# Changing a nanobody against an addiction module toxin

The target is an addiction module toxin from the Patescibacteria group, possibly just one domain of it. Every structure and binding effect here comes from prediction, not measurement.

Target sequence: MYSIIRTKAFERSYKRLKQSGMKEQVIDSLKNVIDTLASGKTLASNHRDHKLTGYFSEYRECHVRPNLLLVYQIDHGNLILILVDIGSHPYLFG

Starting nanobody: QVQLVESGGGLVRTGGSLRLSCAASGSTSHIAGVKWYRQAPGLQREWIATIRTFGRPRYASSVEGRFTGSRENEETVYLYLNNLEPEDTAVYYCEVRVLRGMATYWGQGTQVTVSS

The two are predicted to dock like this:
């Protein structure tokens, strides 16, 4: 069972999404993804979970929805799941 | 826009110690970590340390065991310089990369001078 840490960037981005009218099924999908990761389990293939490249290779991204990505990091040694940012691909990577 | 300010440089004698800081401000995106570089007169800028937001720090062999990095918070990192030698004389820079836009930012640098 992993401890969950939210970065300031994640908190700001999530608040923005909620204020823009995030649908309940999207919220439920996000919760399920987070619960799966915090349990130390692998996400189903439809989430397209993978490592980022280059400078950010210690980070992972997955698709909560086709157009909504979660960027996260896992420290397996300390059992910590870090929620780094959330948003569409253009919002996150420009 | 991210703004970086290095501080903590100064003049110390051989064997002395300094604490450098790298403080980032103005970012709404995640800061992935801080890399430290130094540039001695007439030489190319060289990497000396990586202080990750999460995970173990890494050091160049020339400073390993003498320099130690730590993170104060998401925006501020320290680099402790111990057992300084004249060859450590340089301007020390920090570099950050932010996730959104994959942009790179550098500070103005802080001078470290180690006298005999």
């Amino acid at each position: 069972m992993y401890s969950i840490i939210r970065t300031k960037a994640f908190e700001r981005s999530y608040k923005r999404l909620k204020q823009s009218g995030m649908k309940e099924q999207v919220i439920d999908s996000l919760k399920n993804v987070i619960d799966t990761l915090a349990s130390g389990k692998t996400l189903a293939s439809n989430h397209r979970d993978h490592k980022l490249t280059g400078y950010f290779s210690e980070y992972r991204e997955c698709h909560v929805r086709p157009n909504l990505l979660l960027v996260y990091q896992i420290d397996h040694g300390n059992l910590i799941l870090i929620l780094v940012d959330i948003g569409s691909h253009p919002y996150l990577f420009g | 826009q991210v703004q970086l300010v290095e501080s903590g440089g100064g003049l110390v004698r051989t064997g002395g110690s300094l604490r450098l800081s790298c403080a980032a401000s103005g970012s709404t995106s995640h800061i992935a970590g801080v890399k430290w570089y130094r540039q001695a007169p007439g030489l190319q800028r060289e990497w000396i340390a990586t202080i990750r937001t999460f995970g173990r720090p890494r050091y160049a062999s020339s400073v390993e065991g003498r320099f130690t990095g730590s993170r104060e918070n998401e925006e501020t990192v320290y680099l402790y310089l111990n057992n300084l030698e004249p060859e450590d004389t340089a301007v020390y820079y920090c570099e950050v990369r932010v996730l959104r836009g994959m942009a790179t930012y550098w500070g103005q640098g802080t001078q470290v001078t180690v006298s005999s």

Numbering runs sequentially along each chain, with no antibody scheme. The binder's CDR1 holds H30 and A32 against target Y59, and K35 against target Y55. In CDR2, R52 forms a salt bridge with target E58, while F54 rests on target Q73 and I82. In CDR3, R97, L99 and M102 gather around target F56, and R100 pairs with target D85. Framework residues E74 and E75 meet target K8.

Each step changes the running best and is compared with it.

Step 1. Is R97->Y + L99->G likely to strengthen binding? Result: No, it probably weakens it greatly. Binder L99 had lain against target F56, V71 and F93, and R97 against Y55 and F56. The variant has no reliable pose. Glycine leaves nothing to cover that hydrophobic patch, though either change could be responsible.

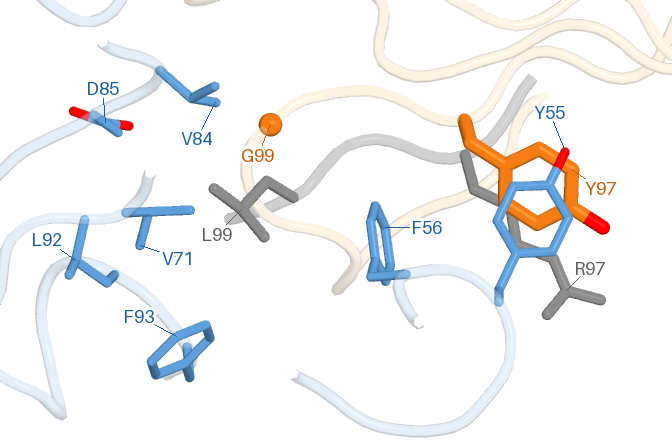
L99->G and R97->Y overlaid on the earlier pose near target Y55, F56 and V71, with old side chains gray, new ones orange and target residues blue. Here and below, any dashes link polar atoms that lie close in one sampled model; the text follows the consensus of the predictions, so the two can differ.

Step 2. T28->S + T53->V: good idea or bad idea for binding? Result: Neither, really. Predicted binding holds about steady. Binder position 28 loses its backbone hydrogen bond to target R12, and position 53 only grazes target Y59 either way. Both seem peripheral, and the starting design stays.

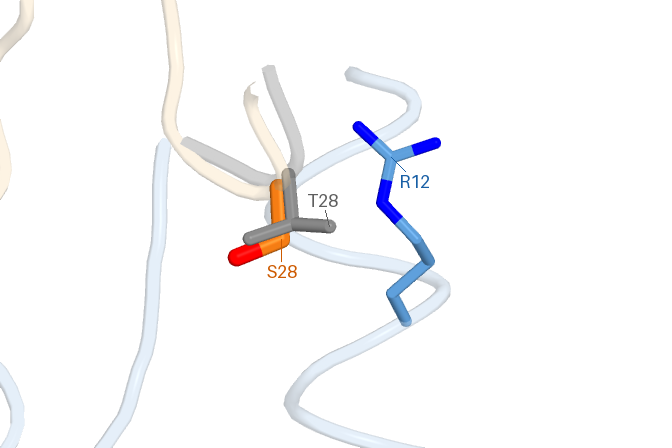
T28->S beside target R12.

Step 3. Statement: S29->E + F54->W + R97->A + L99->A would impair recognition of the target. True? Result: True, predicted recognition falls sharply. The model cannot place this binder with confidence. The alanines strip CDR3 of side chains that covered target F56, while tryptophan adds bulk where F54 met target I82. Any of these could contribute.

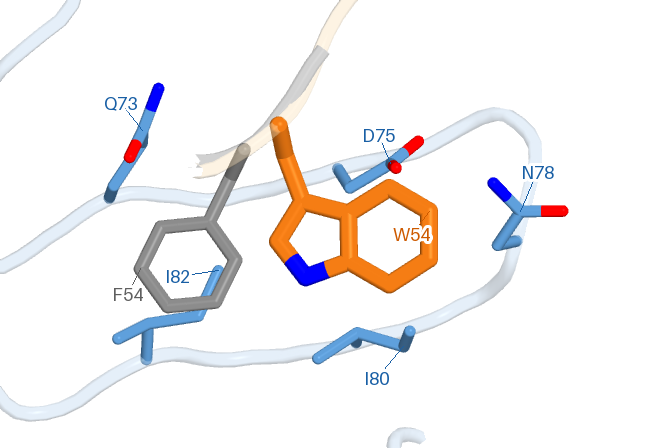
F54->W overlaid on the earlier pose near target Q73, D75 and I82.

Step 4. Does I31->F + A32->Y + F54->I + L99->Y affect how the binder binds? Result: It seems to: modelled binding weakens drastically, and the pose is uncertain. Binder A32 had nestled among target Y55, F56 and Y59. A tyrosine may crowd that spot, but the other changes blur the cause.

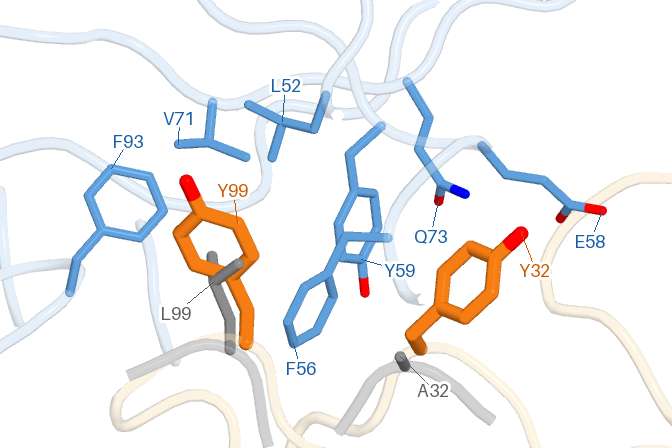
L99->Y and A32->Y near target F56, Y59 and V71.

Step 5. Is A32->L + R100->I likely to strengthen binding? Result: No, it probably weakens it severely, with no dependable pose. Binder R100 had paired with target D85 and hydrogen-bonded to S13 and Y91, which an isoleucine side chain cannot do. Leucine also needs more room than alanine at 32.

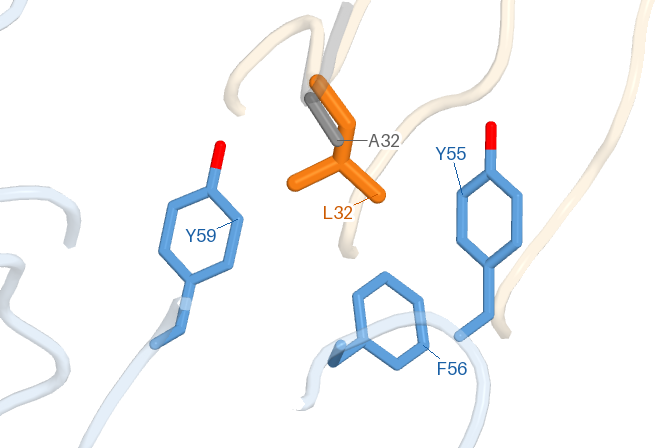
A32->L near target Y55, F56 and Y59.

Step 6. R97->Y + L99->N: good idea or bad idea? Result: Bad idea; predicted binding plunges. No convincing pose emerges. Asparagine is close to leucine in size, but its polar amide is probably a poor match for target F56 and V71. The tyrosine, shared with step 1, remains a suspect too.

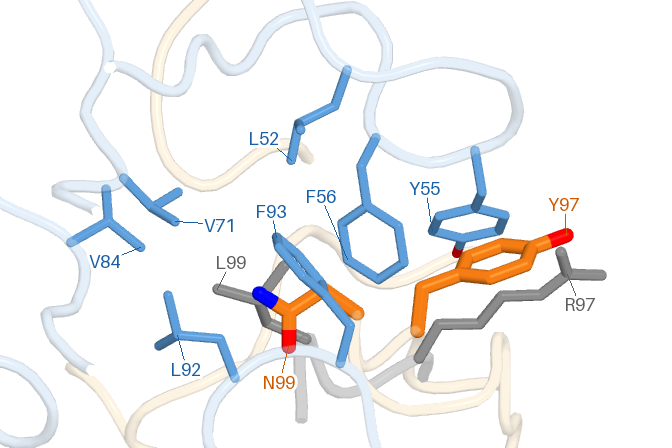
L99->N and R97->Y overlaid on the earlier pose near target Y55, F56 and F93.

Step 7. Statement: A32->V + L99->N would impair recognition. True? Result: True, computed recognition suffers badly, and the binder's placement is unclear. Binder R97 is intact this time, which adds suspicion to the loss of L99. Still, a branched valine at 32 may fit poorly against target Y59.

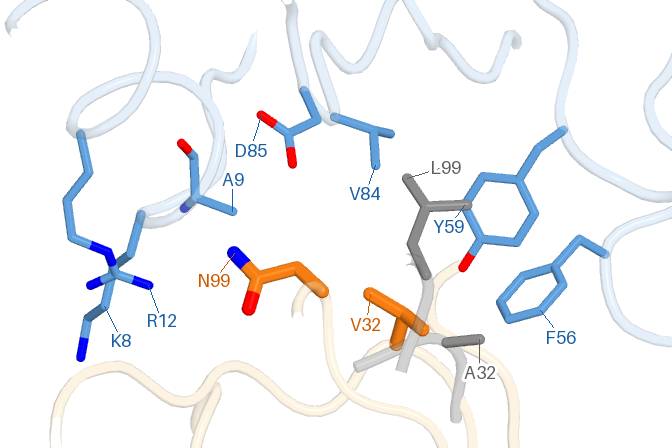
L99->N and A32->V overlaid on the earlier pose near target F56, Y59 and V84.

Step 8. Does I31->L + R52->W + R97->K + V98->N affect binding? Result: It seems to: predicted binding is far weaker, with no trustworthy pose. Binder I31 and V98 had only brushed the target. Tryptophan cannot keep R52's salt bridge to target E58, and lysine may cover target Y55 and F56 less well than arginine.

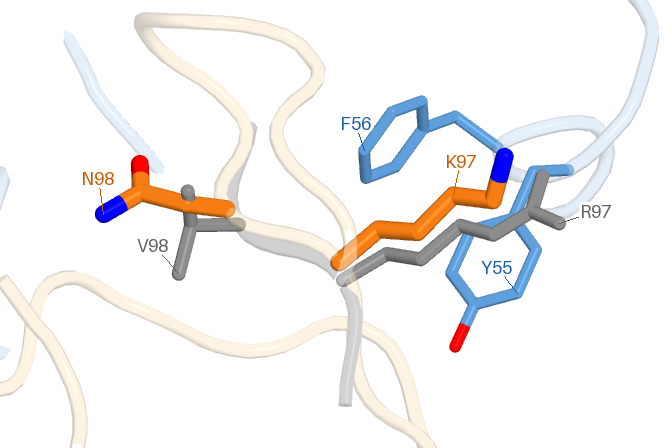
R97->K and V98->N near target Y55 and F56.

Step 9. Is T28->D + P57->T likely to strengthen binding? Result: Yes, likely. Binder D28 forms a salt bridge with target R12, where threonine offered a backbone hydrogen bond. Position 57 makes no lasting contact before or after, but removing proline may relax CDR2: binder R52 now leans on target Y55 and bonds to its backbone. Either change could be helping, and both carry forward in the new running best.

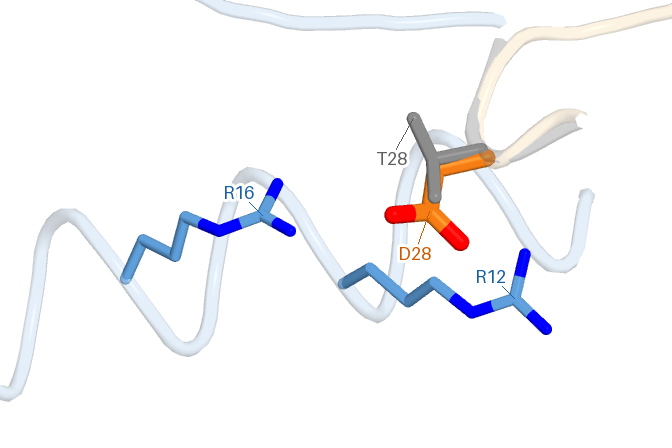
T28->D near target R12 and R16.

Step 10. R97->Q + L99->N: good idea or bad idea? Result: Bad idea; expected affinity drops steeply, and the pose is unresolved. Binder R97 had rested on target Y55, and L99 on F56 and V71. Small polar amides probably make a poor cover for this largely aromatic surface.

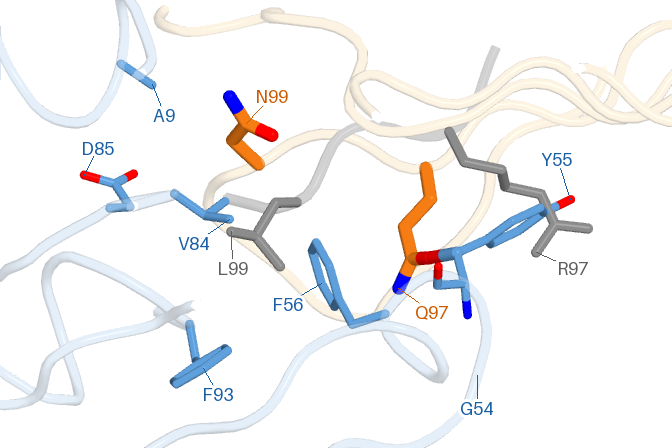
L99->N and R97->Q near target Y55, F56 and F93.

Step 11. Statement: V34->T + F54->S would impair recognition. True? Result: True, recognition is predicted to decline. Binder F54 had pressed on target T7 and I82, with a backbone hydrogen bond to Q73, whereas serine just skims target D75. T34 also loses valine's slight touch on target Y55. The missing ring looks the likelier cause.

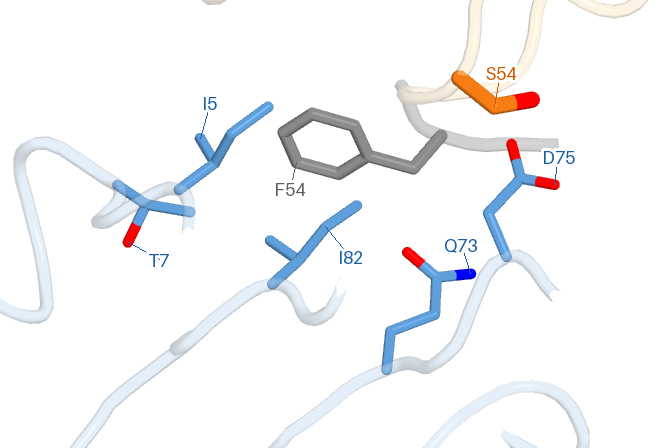
F54->S near target T7, Q73, D75 and I82.

Step 12. Does A32->K + R52->Y affect binding? Result: It seems to: modelled binding weakens. Binder K32 keeps alanine's aromatic neighbours, adding a salt bridge to target E58 and a hydrogen bond to the Y55 backbone. But Y52 gives up arginine's hold on target Y55, and binder G101 loses its backbone bond to target L92. The new contacts apparently do not repay the losses.

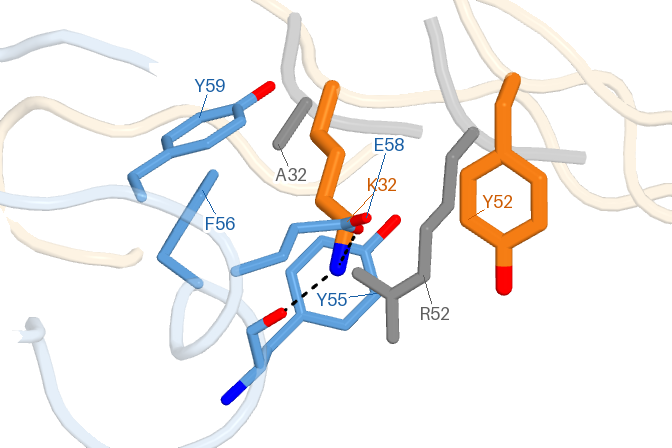
A32->K and R52->Y near target Y55, F56, E58 and Y59.

Step 13. Is T53->S + R97->I + V98->T + G101->R likely to strengthen binding? Result: Yes, likely. Binder I97 reaches target F56 as well as Y55, a sensible hydrophobic match. R101 keeps glycine's backbone bond to target L92, while S53 and T98 make only glancing contact. Binder F54 gains contact with target E58, Y59 and Q73, although D28's salt bridge disappears. No single change can take the credit, and all four join the running best.

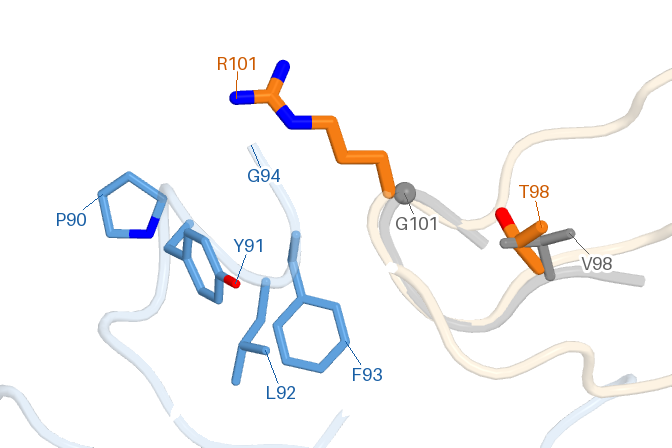
G101->R and V98->T, with target Y91, L92 and F93.

Step 14. T98->I + L99->R: good idea or bad idea? Result: Bad idea; predicted binding falls a long way, leaving no clear pose. Binder T98 had been marginal, but L99 sat on target F56 and V71. Burying a long, charged arginine there is probably costly.

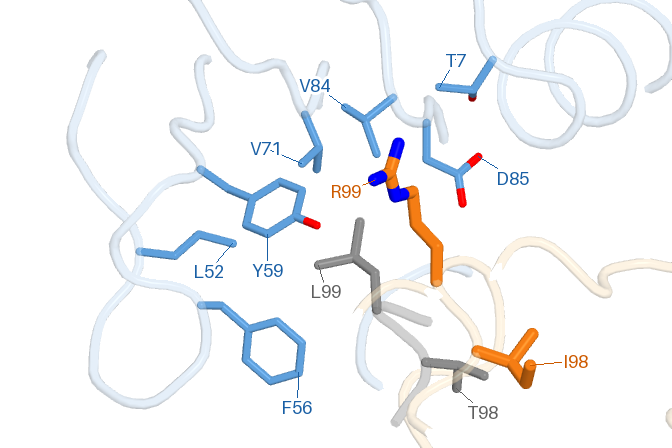
L99->R and T98->I overlaid on the earlier pose near target F56, Y59 and V71.

Step 15. Statement: H30->M + A32->L would impair recognition. True? Result: True, modelled recognition is much poorer, and the pose is in doubt. Binder H30 had rested on target Y59 and V84 and hydrogen-bonded to Y59. Methionine is ill suited to that bond, and leucine at 32 may crowd the same tyrosine.

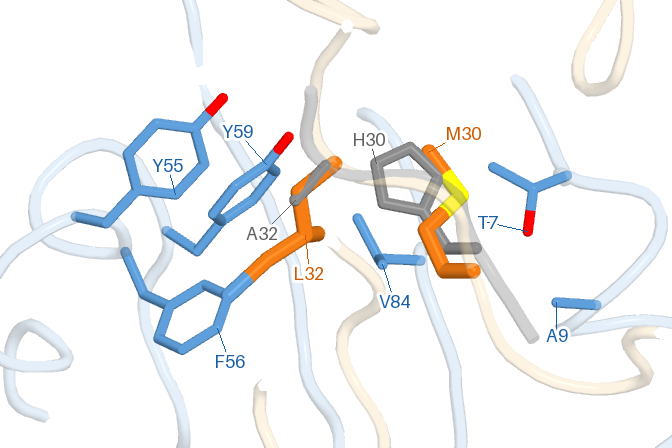
H30->M and A32->L near target F56, Y59 and V84.

Step 16. Does D28->S + I31->F + K35->F + I97->M affect binding? Result: It seems to: predicted binding weakens greatly. Yet binder F35 still meets target Y55, M97 still covers Y55 and F56, and positions 28 and 31 were already marginal. Binder F54 leaves target E58, while binder E75 gains a salt bridge to target R12. These contacts do not explain so large a drop.

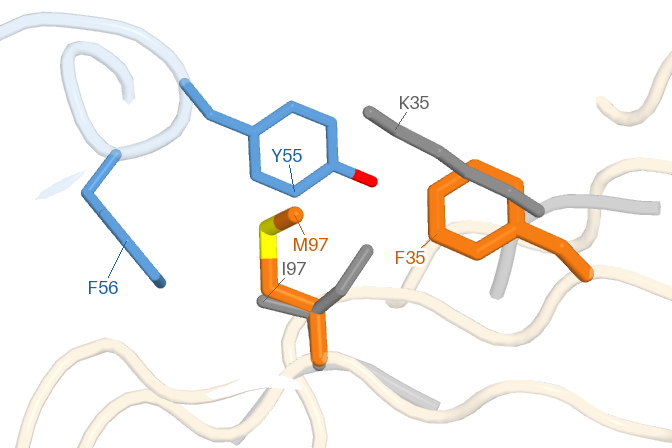
I97->M and K35->F near target Y55 and F56.

Step 17. Is R52->Y + R101->G likely to strengthen binding? Result: No, it probably weakens it greatly. Binder Y52 still lies on target Y55, but G101 loses the backbone bond to target L92. Nearby, binder L99 leaves target V71 and R100 lets go of target S13. CDR3 may have loosened, although glycine did make the L92 bond in an earlier design, and Y52 may share the blame.

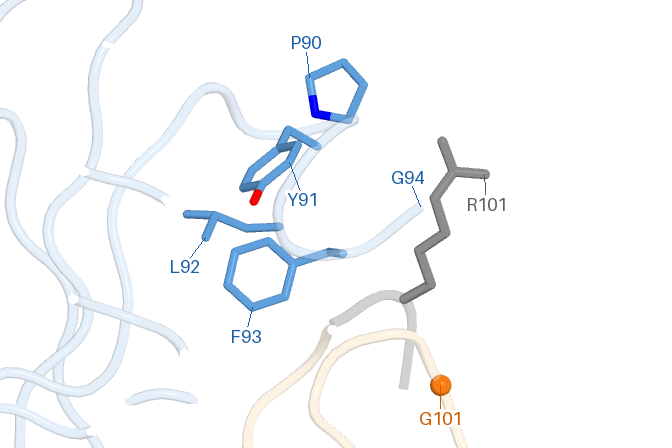
R101->G near target Y91, L92 and F93.

Step 18. H30->M + F54->N: good idea or bad idea? Result: Bad idea; computed binding drops heavily, and no firm pose is found. Binder F54 had spanned target E58, Y59, Q73 and I82, a broad surface for asparagine to cover. With H30 also replaced, target Y59 probably loses support from both loops.

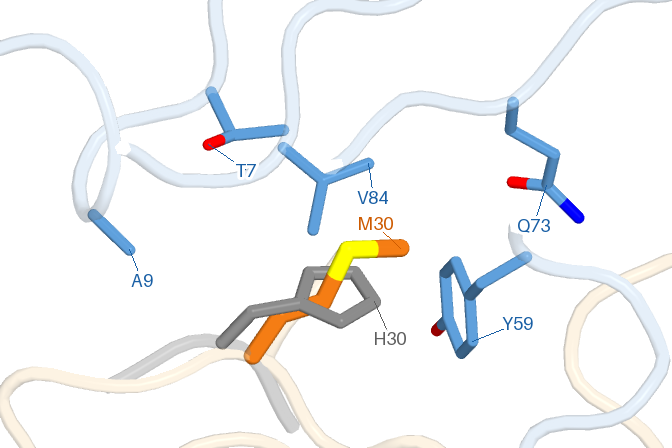
H30->M near target Y59, Q73 and V84.

Step 19. Statement: F54->P + G55->I would impair recognition. True? Result: True, predicted recognition is far worse, with the pose undetermined. Proline removes the binder's aromatic ring from target Y59 and I82. Binder G55 had only brushed target E58, but its flexibility may let CDR2 turn in a way isoleucine cannot.

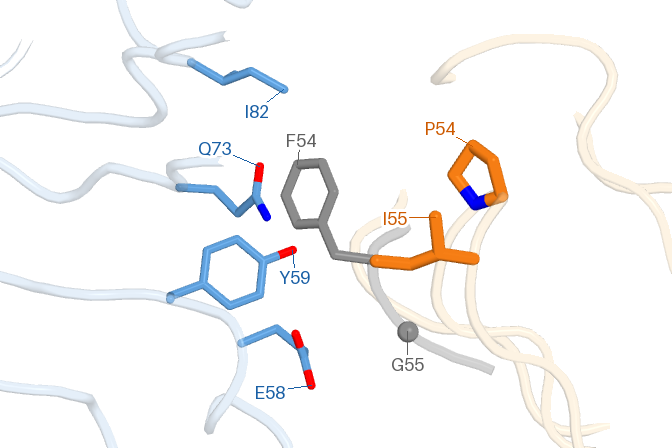
F54->P and G55->I overlaid on the earlier pose near target E58, Y59, Q73 and I82.

The overall best is the design from step 13, carrying T28->D + T53->S + P57->T + R97->I + V98->T + G101->R. It is predicted to bind far better than the start, with a confidently modelled interface.

Final sequence: QVQLVESGGGLVRTGGSLRLSCAASGSDSHIAGVKWYRQAPGLQREWIATIRSFGRTRYASSVEGRFTGSRENEETVYLYLNNLEPEDTAVYYCEVITLRRMATYWGQGTQVTVSS

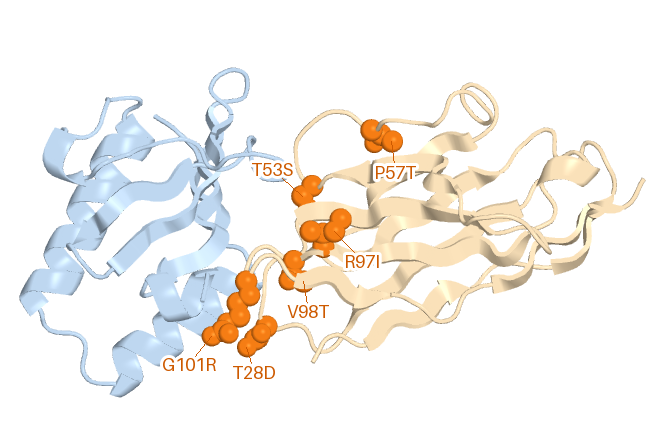
The final complex, with the target pale blue, the binder pale orange and side chains that differ from the start as orange spheres.

So what does this target want? Changes always came in groups, so each preference is an inference. The predictions favor hydrophobic cover for target Y55, F56, V71 and F93, supplied by binder I97, L99 and M102. Every variant replacing L99 fares far worse, whether the newcomer is small, polar, aromatic or charged.

Around target Y59, they favor a hydrogen-bonding histidine at binder position 30, a small alanine at 32 and a phenylalanine at 54 that also reaches target I82. Along the edges, the best design keeps binder K35 and R52 on target Y55, R100 paired with target D85, E75 paired with target K8, and the backbone of R101 bonded to target L92. Binder positions 28 and 53 look more forgiving.

The predictions argue against enlarging A32, putting an aromatic residue at 52, or replacing H30, F54, L99 or R100. They also caution against trusting a new salt bridge alone, since designs here gain one and still lose predicted affinity.